A tyrosine on a helix of this STAS domain-containing protein from Flavobacteriaceae is the landmark of the binding site, which also takes in a nearby strand. The binder is an 81-residue miniprotein. Read every effect on binding here as a prediction, since both structures and outcomes are computed rather than measured.

Target sequence: MALEIKEQHGIFEILGTVTSQNLGALSIYFQTVLEKEESIVVNIEGVVKMDSSSALFFEKLYKEAAASHKVVTIVGKQNADIAKIMRMTKTDYILSPDRA

Starting binder: SEAEFRRRRRRFVEHSQALLEAAEENGIEIEVEILGGERFSLRELMRDKEEDREEFDRKVDEIMESPRRTGALRYRVSPRN

Predicted complex (target, then binder):
């Protein structure tokens, strides 16, 4: 299952359904991006469906970047379904209060 | 500006090389979509860089001229299998 990623000026918009089946590809994509960039914005407002493993993935991305002195800003607070999953998994602290 | 366009073009080529290497190591497919919905795999694109420089330059210029010319790039990422 393919995901669409739109990139403009260090802002990456993810569109589609994030599942355990495509998380590996998404992980490789962003790990590679972070080899070249010190600060990025990942906008997940357009994610149609997300599960608990996907929420944990975004938390891992956020925390690993910080450990390497890089910044991943995750925008998705306006998507109520995402916010709910992230509250349930206690990962909602990674969501930026700012809109993209 | 033309200098900014050339910088973004160069950065795209550098990032595409890194993405292709990672994709090949990990069994994923990465495609870039251009105006009109045509897609090129990064493998095809970077092969052209080595084998057909005119076609490579044409494709990269089309990718970087996508509808808004703001540097917005559209990727599709999937497991290869």
């Amino acid at each position: 299952m393919a995901l669409e990623i739109k990139e403009q000026h260090g802002i990456f918009e993810i569109l589609g359904t994030v599942t355990s089946q495509n998380l590996g590809a998404l992980s490789i994509y962003f790990q590679t991006v972070l080899e070249k960039e010190e600060s990025i914005v990942v906008n997940i407002e357009g994610v149609v469906k997300m599960d608990s493993s996907s929420a944990l993935f975004f938390e891992k991305l956020y925390k690993e970047a910080a450990a390497s002195h890089k910044v991943v800003t995750i925008v998705g607070k306006q998507n109520a379904d995402i916010a709910k999953i992230m509250r349930m998994t206690k990962t909602d602290y990674i969501l930026s209060p700012d809109r993209a | 500006s033309e200098a900014e366009f050339r910088r973004r073009r160069r950065r795209f080529v550098e990032h595409s090389q890194a993405l292709l290497e990672a994709a090949e190591e990990n069994g994923i497919e990465i495609e870039v979509e251009i105006l009109g919905g045509e897609r090129f795999s990064l493998r095809e694109l970077m092969r052209d860089k080595e084998e057909d420089r005119e076609e490579f330059d044409r494709k990269v210029d089309e990718i970087m001229e996508s509808p808004r010319r703001t540097g917005a790039l559209r990727y599709r990422v999937s497991p290869r299998n």

That tyrosine is target Y29, and binder residues L19, Y75 and V77 gather around it. The binder's third strand pairs with the backbone of target L3, I5 and E7, while its first helix lies along target I28, T32, K36 and E37. Each mutant is made from the best design so far and compared with it.

## Mutant 1: L73F

Does L73F, in the binder's third strand, reduce predicted affinity? Yes, it seems to fall sharply. Binder L73 makes a backbone hydrogen bond with target E7, and with phenylalanine no reliable bound arrangement emerges. Either residue can form that bond, so the ring's bulk may be the obstacle.

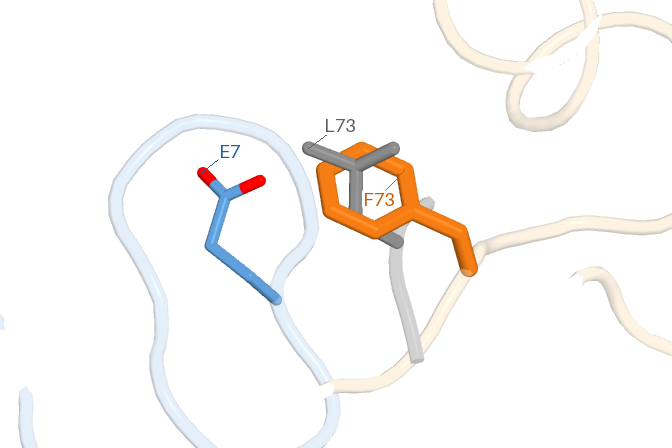
L73F near target E7, with the old side chain gray, the new one orange and the target blue. Here and below, any dashes link polar atoms that lie close in one sampled model; the text follows the consensus of the predictions, so the two can differ.

## Mutant 2: N26E and I28V

What would you expect N26E with I28V to do to binding? Probably weaken it greatly. Binder N26, in the first helix, rests against target I28, and binder I28, in the first strand, meets target A25 and I28. The mutant has no dependable placement. Added charge or a shorter side chain could suit this nonpolar patch poorly, but their effects cannot be separated.

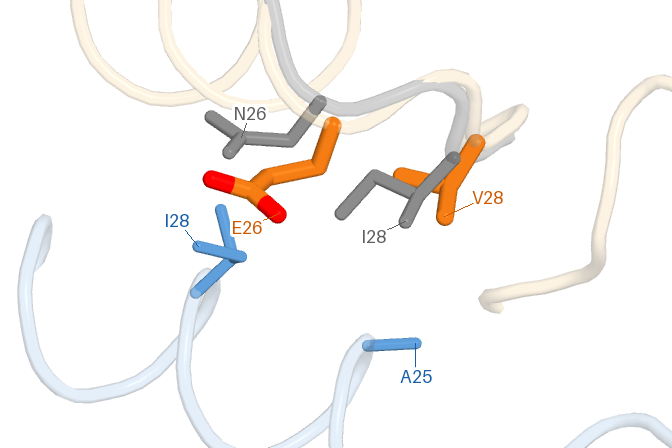
N26E and I28V overlaid on the earlier pose, near target A25 and I28.

## Mutant 3: Y75R

Is Y75R predicted to compromise binding? Yes, severely. Binder Y75, in the third strand, pairs with the backbone of target I5 and leans on target Y29. Arginine leaves the docking uncertain, plausibly because a flexible, charged chain replaces aromatic packing poorly.

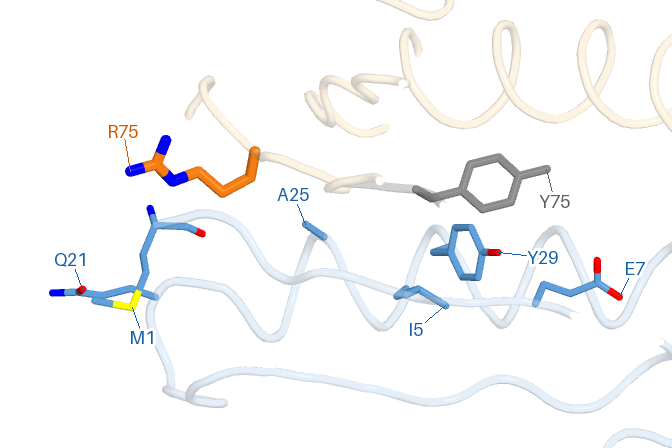
Y75R overlaid on the earlier pose, with target residues including I5, E7 and Y29.

## Mutant 4: E14D

Is E14D a predicted gain, a loss or neutral for binding? A gain. Binder E14, in the first helix, has no lasting contact with the target, and the shorter, equally charged aspartate only grazes target K36. So faint a contact hardly explains the result. E14D is carried forward.

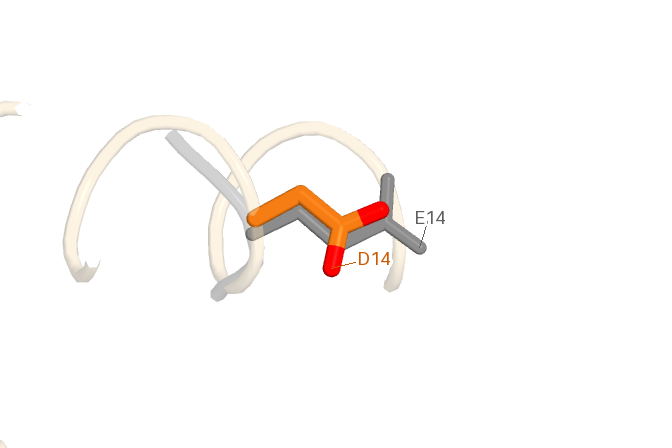
E14D, with no target residue close enough to be drawn.

## Mutant 5: L73F

Is the target expected to be held less tightly after L73F, now that the binder carries D14? Yes, far less tightly in the prediction. Leucine supports the backbone bond to target E7, whereas phenylalanine again yields no trustworthy complex.

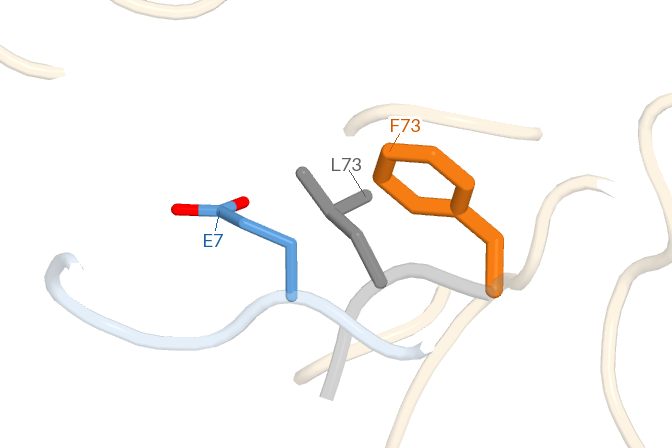
L73F beside target E7.

## Mutant 6: R11A and L73F

Is R11A with L73F predicted to improve on the best design so far? No, it is a large step backward. Alanine removes the charge that lets binder R11, in the first helix, form a salt bridge with target E37, and the mutant cannot be placed convincingly. L73F is already damaging alone, so the cost of R11A stays unclear.

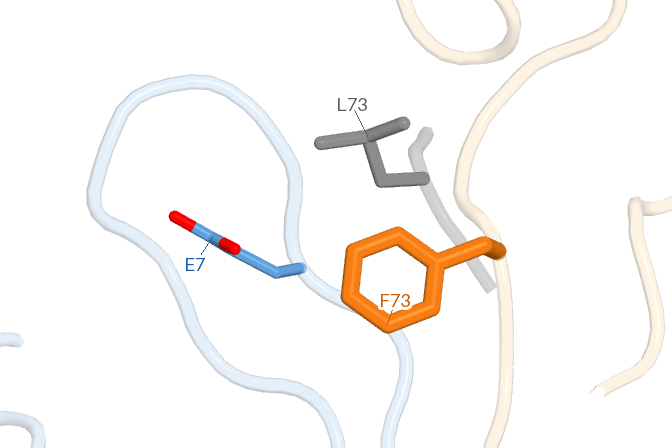
The L73F mutation of this pair, beside target E7.

## Mutant 7: I28R

Does I28R lower the binder's computed affinity? Yes, it seems to drop steeply. The binder's isoleucine covers target A25 and I28, and with arginine no credible binding mode appears. These nonpolar side chains presumably offer nothing to offset burying a charge.

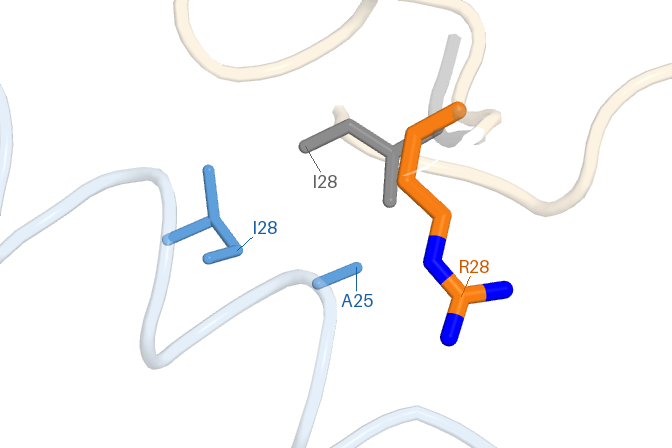
I28R overlaid on the earlier pose, near target A25 and I28.

## Mutant 8: L19A

What, if anything, would you expect L19A to do to binding strength? Probably reduce it a great deal. Binder L19 reaches from the first helix to target Y29 and T32. The mutant's position on the target is uncertain, perhaps because alanine leaves a hollow in the middle of the interface.

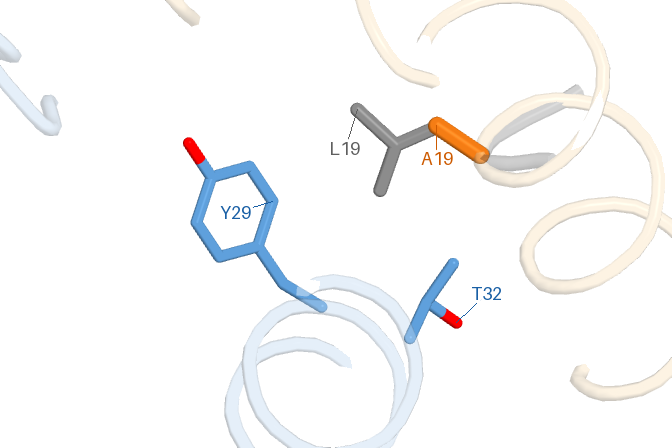
L19A overlaid on the earlier pose, near target Y29 and T32.

## Mutant 9: N26H

Does N26H compromise modeled binding? No, it is predicted to stay about the same. Histidine lies against target I28 as asparagine does, suggesting that another polar, largely uncharged residue fits here. With no clear gain, the binder keeps N26.

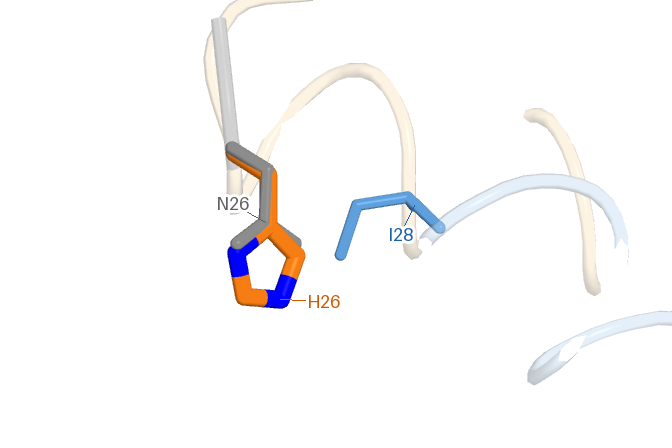
N26H against target I28.

## Mutant 10: I28Y and P79E

Would you call I28Y with P79E a gain, a loss or neutral? A large predicted loss. Binder I28 sits against target A25 and I28, while P79, in the binder's third strand, skims target M1, Q21, N22 and A25. The mutant docks unreliably. Tyrosine may be too bulky, or glutamate may lack proline's useful rigidity, but neither mutation is isolated.

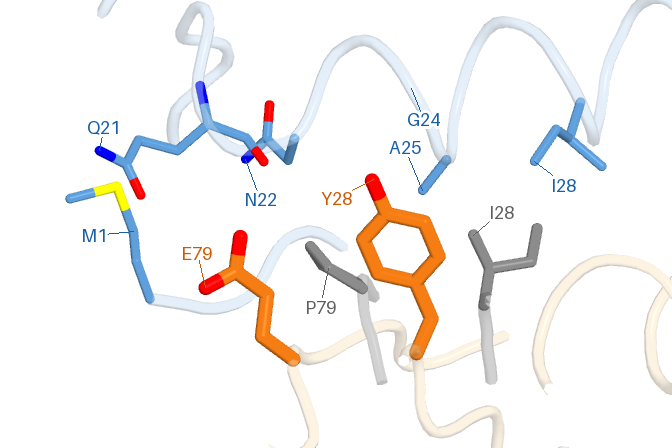
I28Y and P79E, with target residues including N22, A25 and I28.

## Mutant 11: S78F

Will modeled binding be looser after S78F? Yes, it is predicted to weaken. Serine and phenylalanine both contact target A2 from the binder's third strand, so the larger ring gains no new partner. The contacts do not explain the decline.

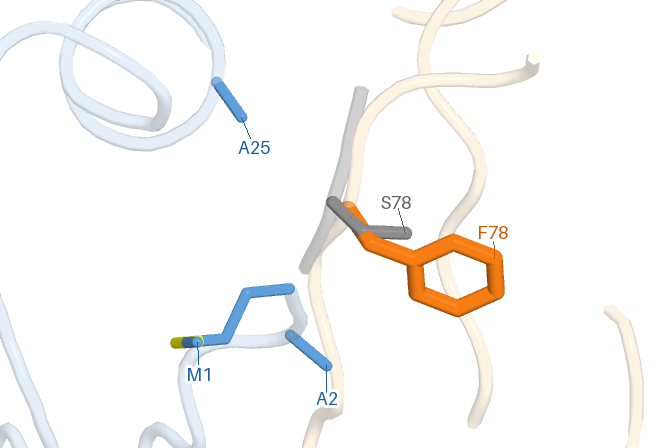
S78F near target M1, A2 and A25.

## Mutant 12: L35E and Y75W

Is L35E with Y75W predicted to surpass the best design so far? Yes, it is an improvement. Binder W75 keeps the backbone bond to target I5 and the packing against Y29, and adds hydrogen bonds to target E7 and Y29. Binder position 35, in a loop, has no persistent target contact before or after. Tryptophan looks the likelier contributor, although no mutant separates the two. Both are carried forward.

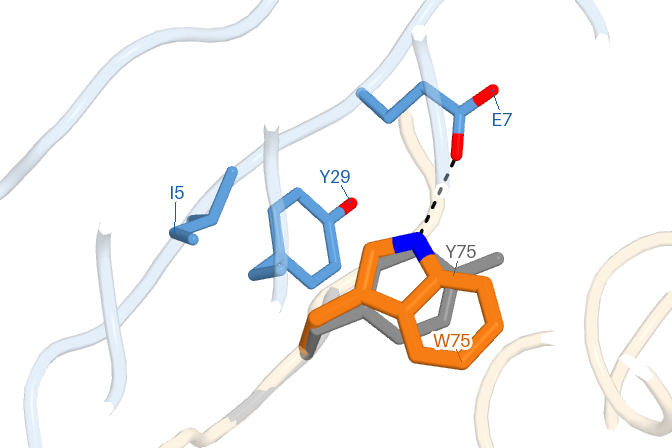
Y75W among target I5, E7 and Y29.

## Mutant 13: L73F

Does L73F reduce predicted affinity once the binder has E35 and W75? Yes, again it seems to fall sharply. This time the complex can be read: F73 keeps the backbone bond and presses against target E7. Binder A72 and R74 gain contacts with target Q8 and K6, respectively. However, binder G71 loses its hydrogen bond to target Q8, binder P79 leaves target N22, and binder E33 nears the like-charged target E4. The ring may nudge the whole strand out of its preferred fit.

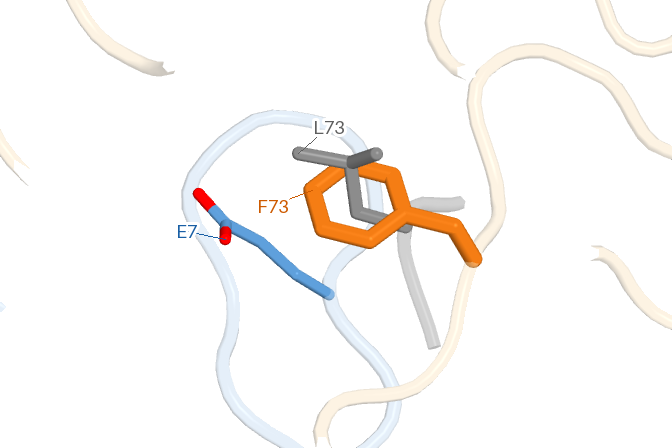
L73F next to target E7.

## Mutant 14: R11N

How would you expect R11N to affect binding? Probably weaken it greatly. The short, neutral asparagine loses the salt bridge to target E37. Binder H15 also loses its hydrogen bond to E37 and its packing against target K36 and E37, suggesting that arginine anchors this stretch of helix.

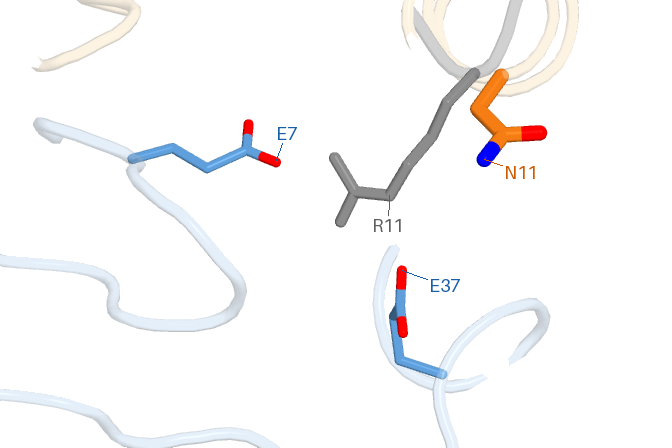
R11N with target E7 and E37.

## Mutant 15: P67Y

Is P67Y expected to compromise binding? No, it is predicted to strengthen it. Binder P67, in the third helix, makes no sustained target contact, whereas tyrosine brushes target E7, Q8 and H9. Binder L73 also settles against target E7, so the benefit may be partly indirect. P67Y is carried forward.

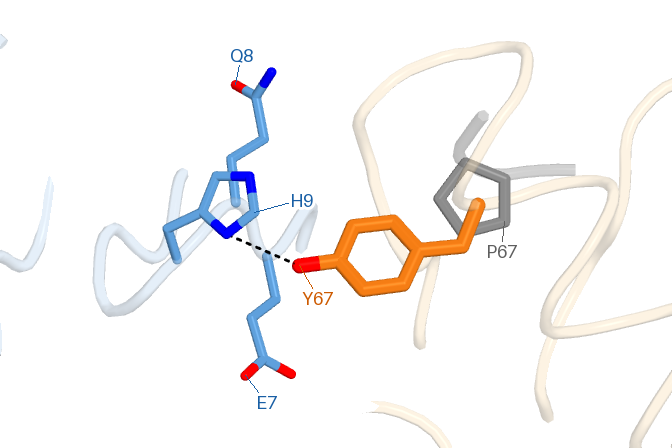
P67Y near target E7, Q8 and H9.

## Mutant 16: Y67K and W75F

Is Y67K with W75F a gain, a loss or neutral? A large computed loss. Binder F75 retains the backbone bond to target I5 and the packing against Y29, but its ring cannot supply the hydrogen bonds to target E7 and Y29. Binder K67 only grazes E7. Packing also disappears between binder H15 and target K36 and E37, and between binder L73 and target E7, while binder R74 nears the positive target K6. Either mutation could be responsible.

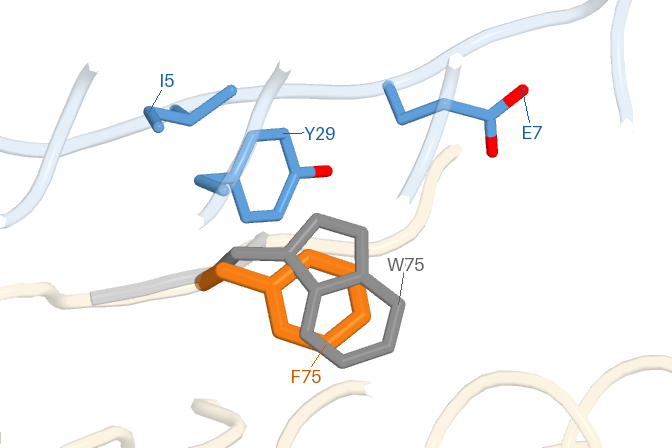
W75F among target I5, E7 and Y29.

## Mutant 17: R8Y and A22W

Is the target expected to be bound less tightly after R8Y and A22W, both in the first helix? Yes, much less tightly in the model. Binder position 8 trades a faint touch on target H9 for a hydrogen bond to target E7. Binder A22 nestles against target T32, whereas W22 meets target N22, G24, A25 and I28. The binder shifts, its H15 moving from target K36 and E37 to Y29 and T32, and its L19 from target T32 to I28. Tryptophan's bulk may displace the helix, though R8Y could contribute.

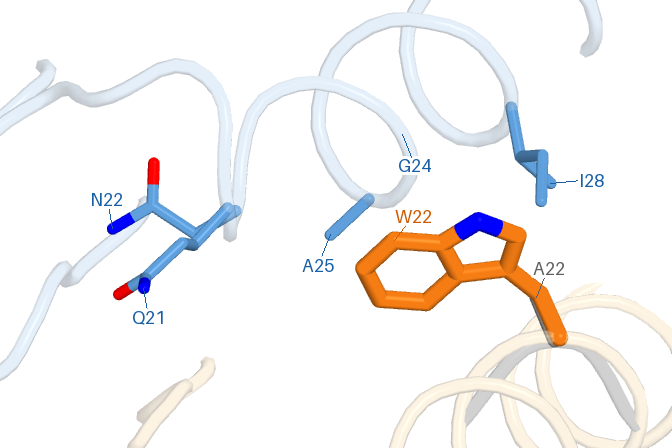
A22W with the old binder overlaid on the new pose, near target N22, G24, A25 and I28.

## What this target wants

The best design overall is mutant 15, which carries E14D, L35E, P67Y and Y75W. It has a confidently modeled interface and is predicted to be far better than the start.

Final binder: SEAEFRRRRRRFVDHSQALLEAAEENGIEIEVEIEGGERFSLRELMRDKEEDREEFDRKVDEIMESYRRTGALRWRVSPRN

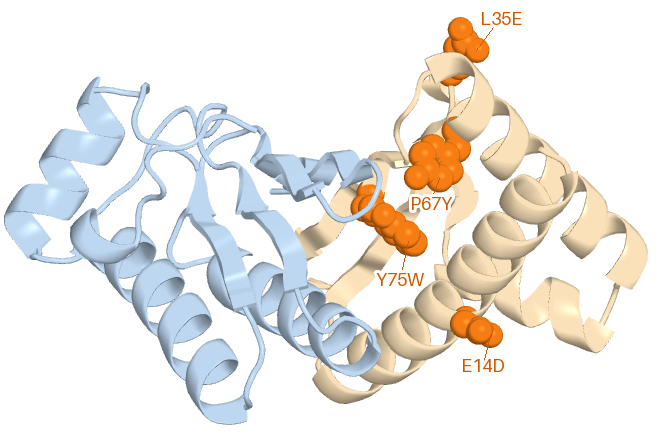
The final complex, with the target pale blue, the binder pale orange and the side chains that differ from the start as orange spheres.

The predictions favor a binder strand whose positions 73, 75 and 77 pair with target E7, I5 and L3. Leucine is preferred to phenylalanine at 73, and position 75 appears to want an aromatic ring that can also hydrogen-bond, with tryptophan faring best in the company of binder E35. Nonpolar binder residues L19, I28 and V77 cover the target helix around Y29, with little A22 against target T32. Binder R11 supplies a positive charge for target E7 and E37, with binder H15 also holding E37. At the binder's margins, aspartate at 14 and tyrosine at 67 are favored, and 26 accepts asparagine or histidine.

The predictions argue against arginine at binder positions 28 and 75, phenylalanine at 73 and 78, shrinking L19 and removing the charge of R11. They also caution against new contacts that come at the price of shifting the established ones.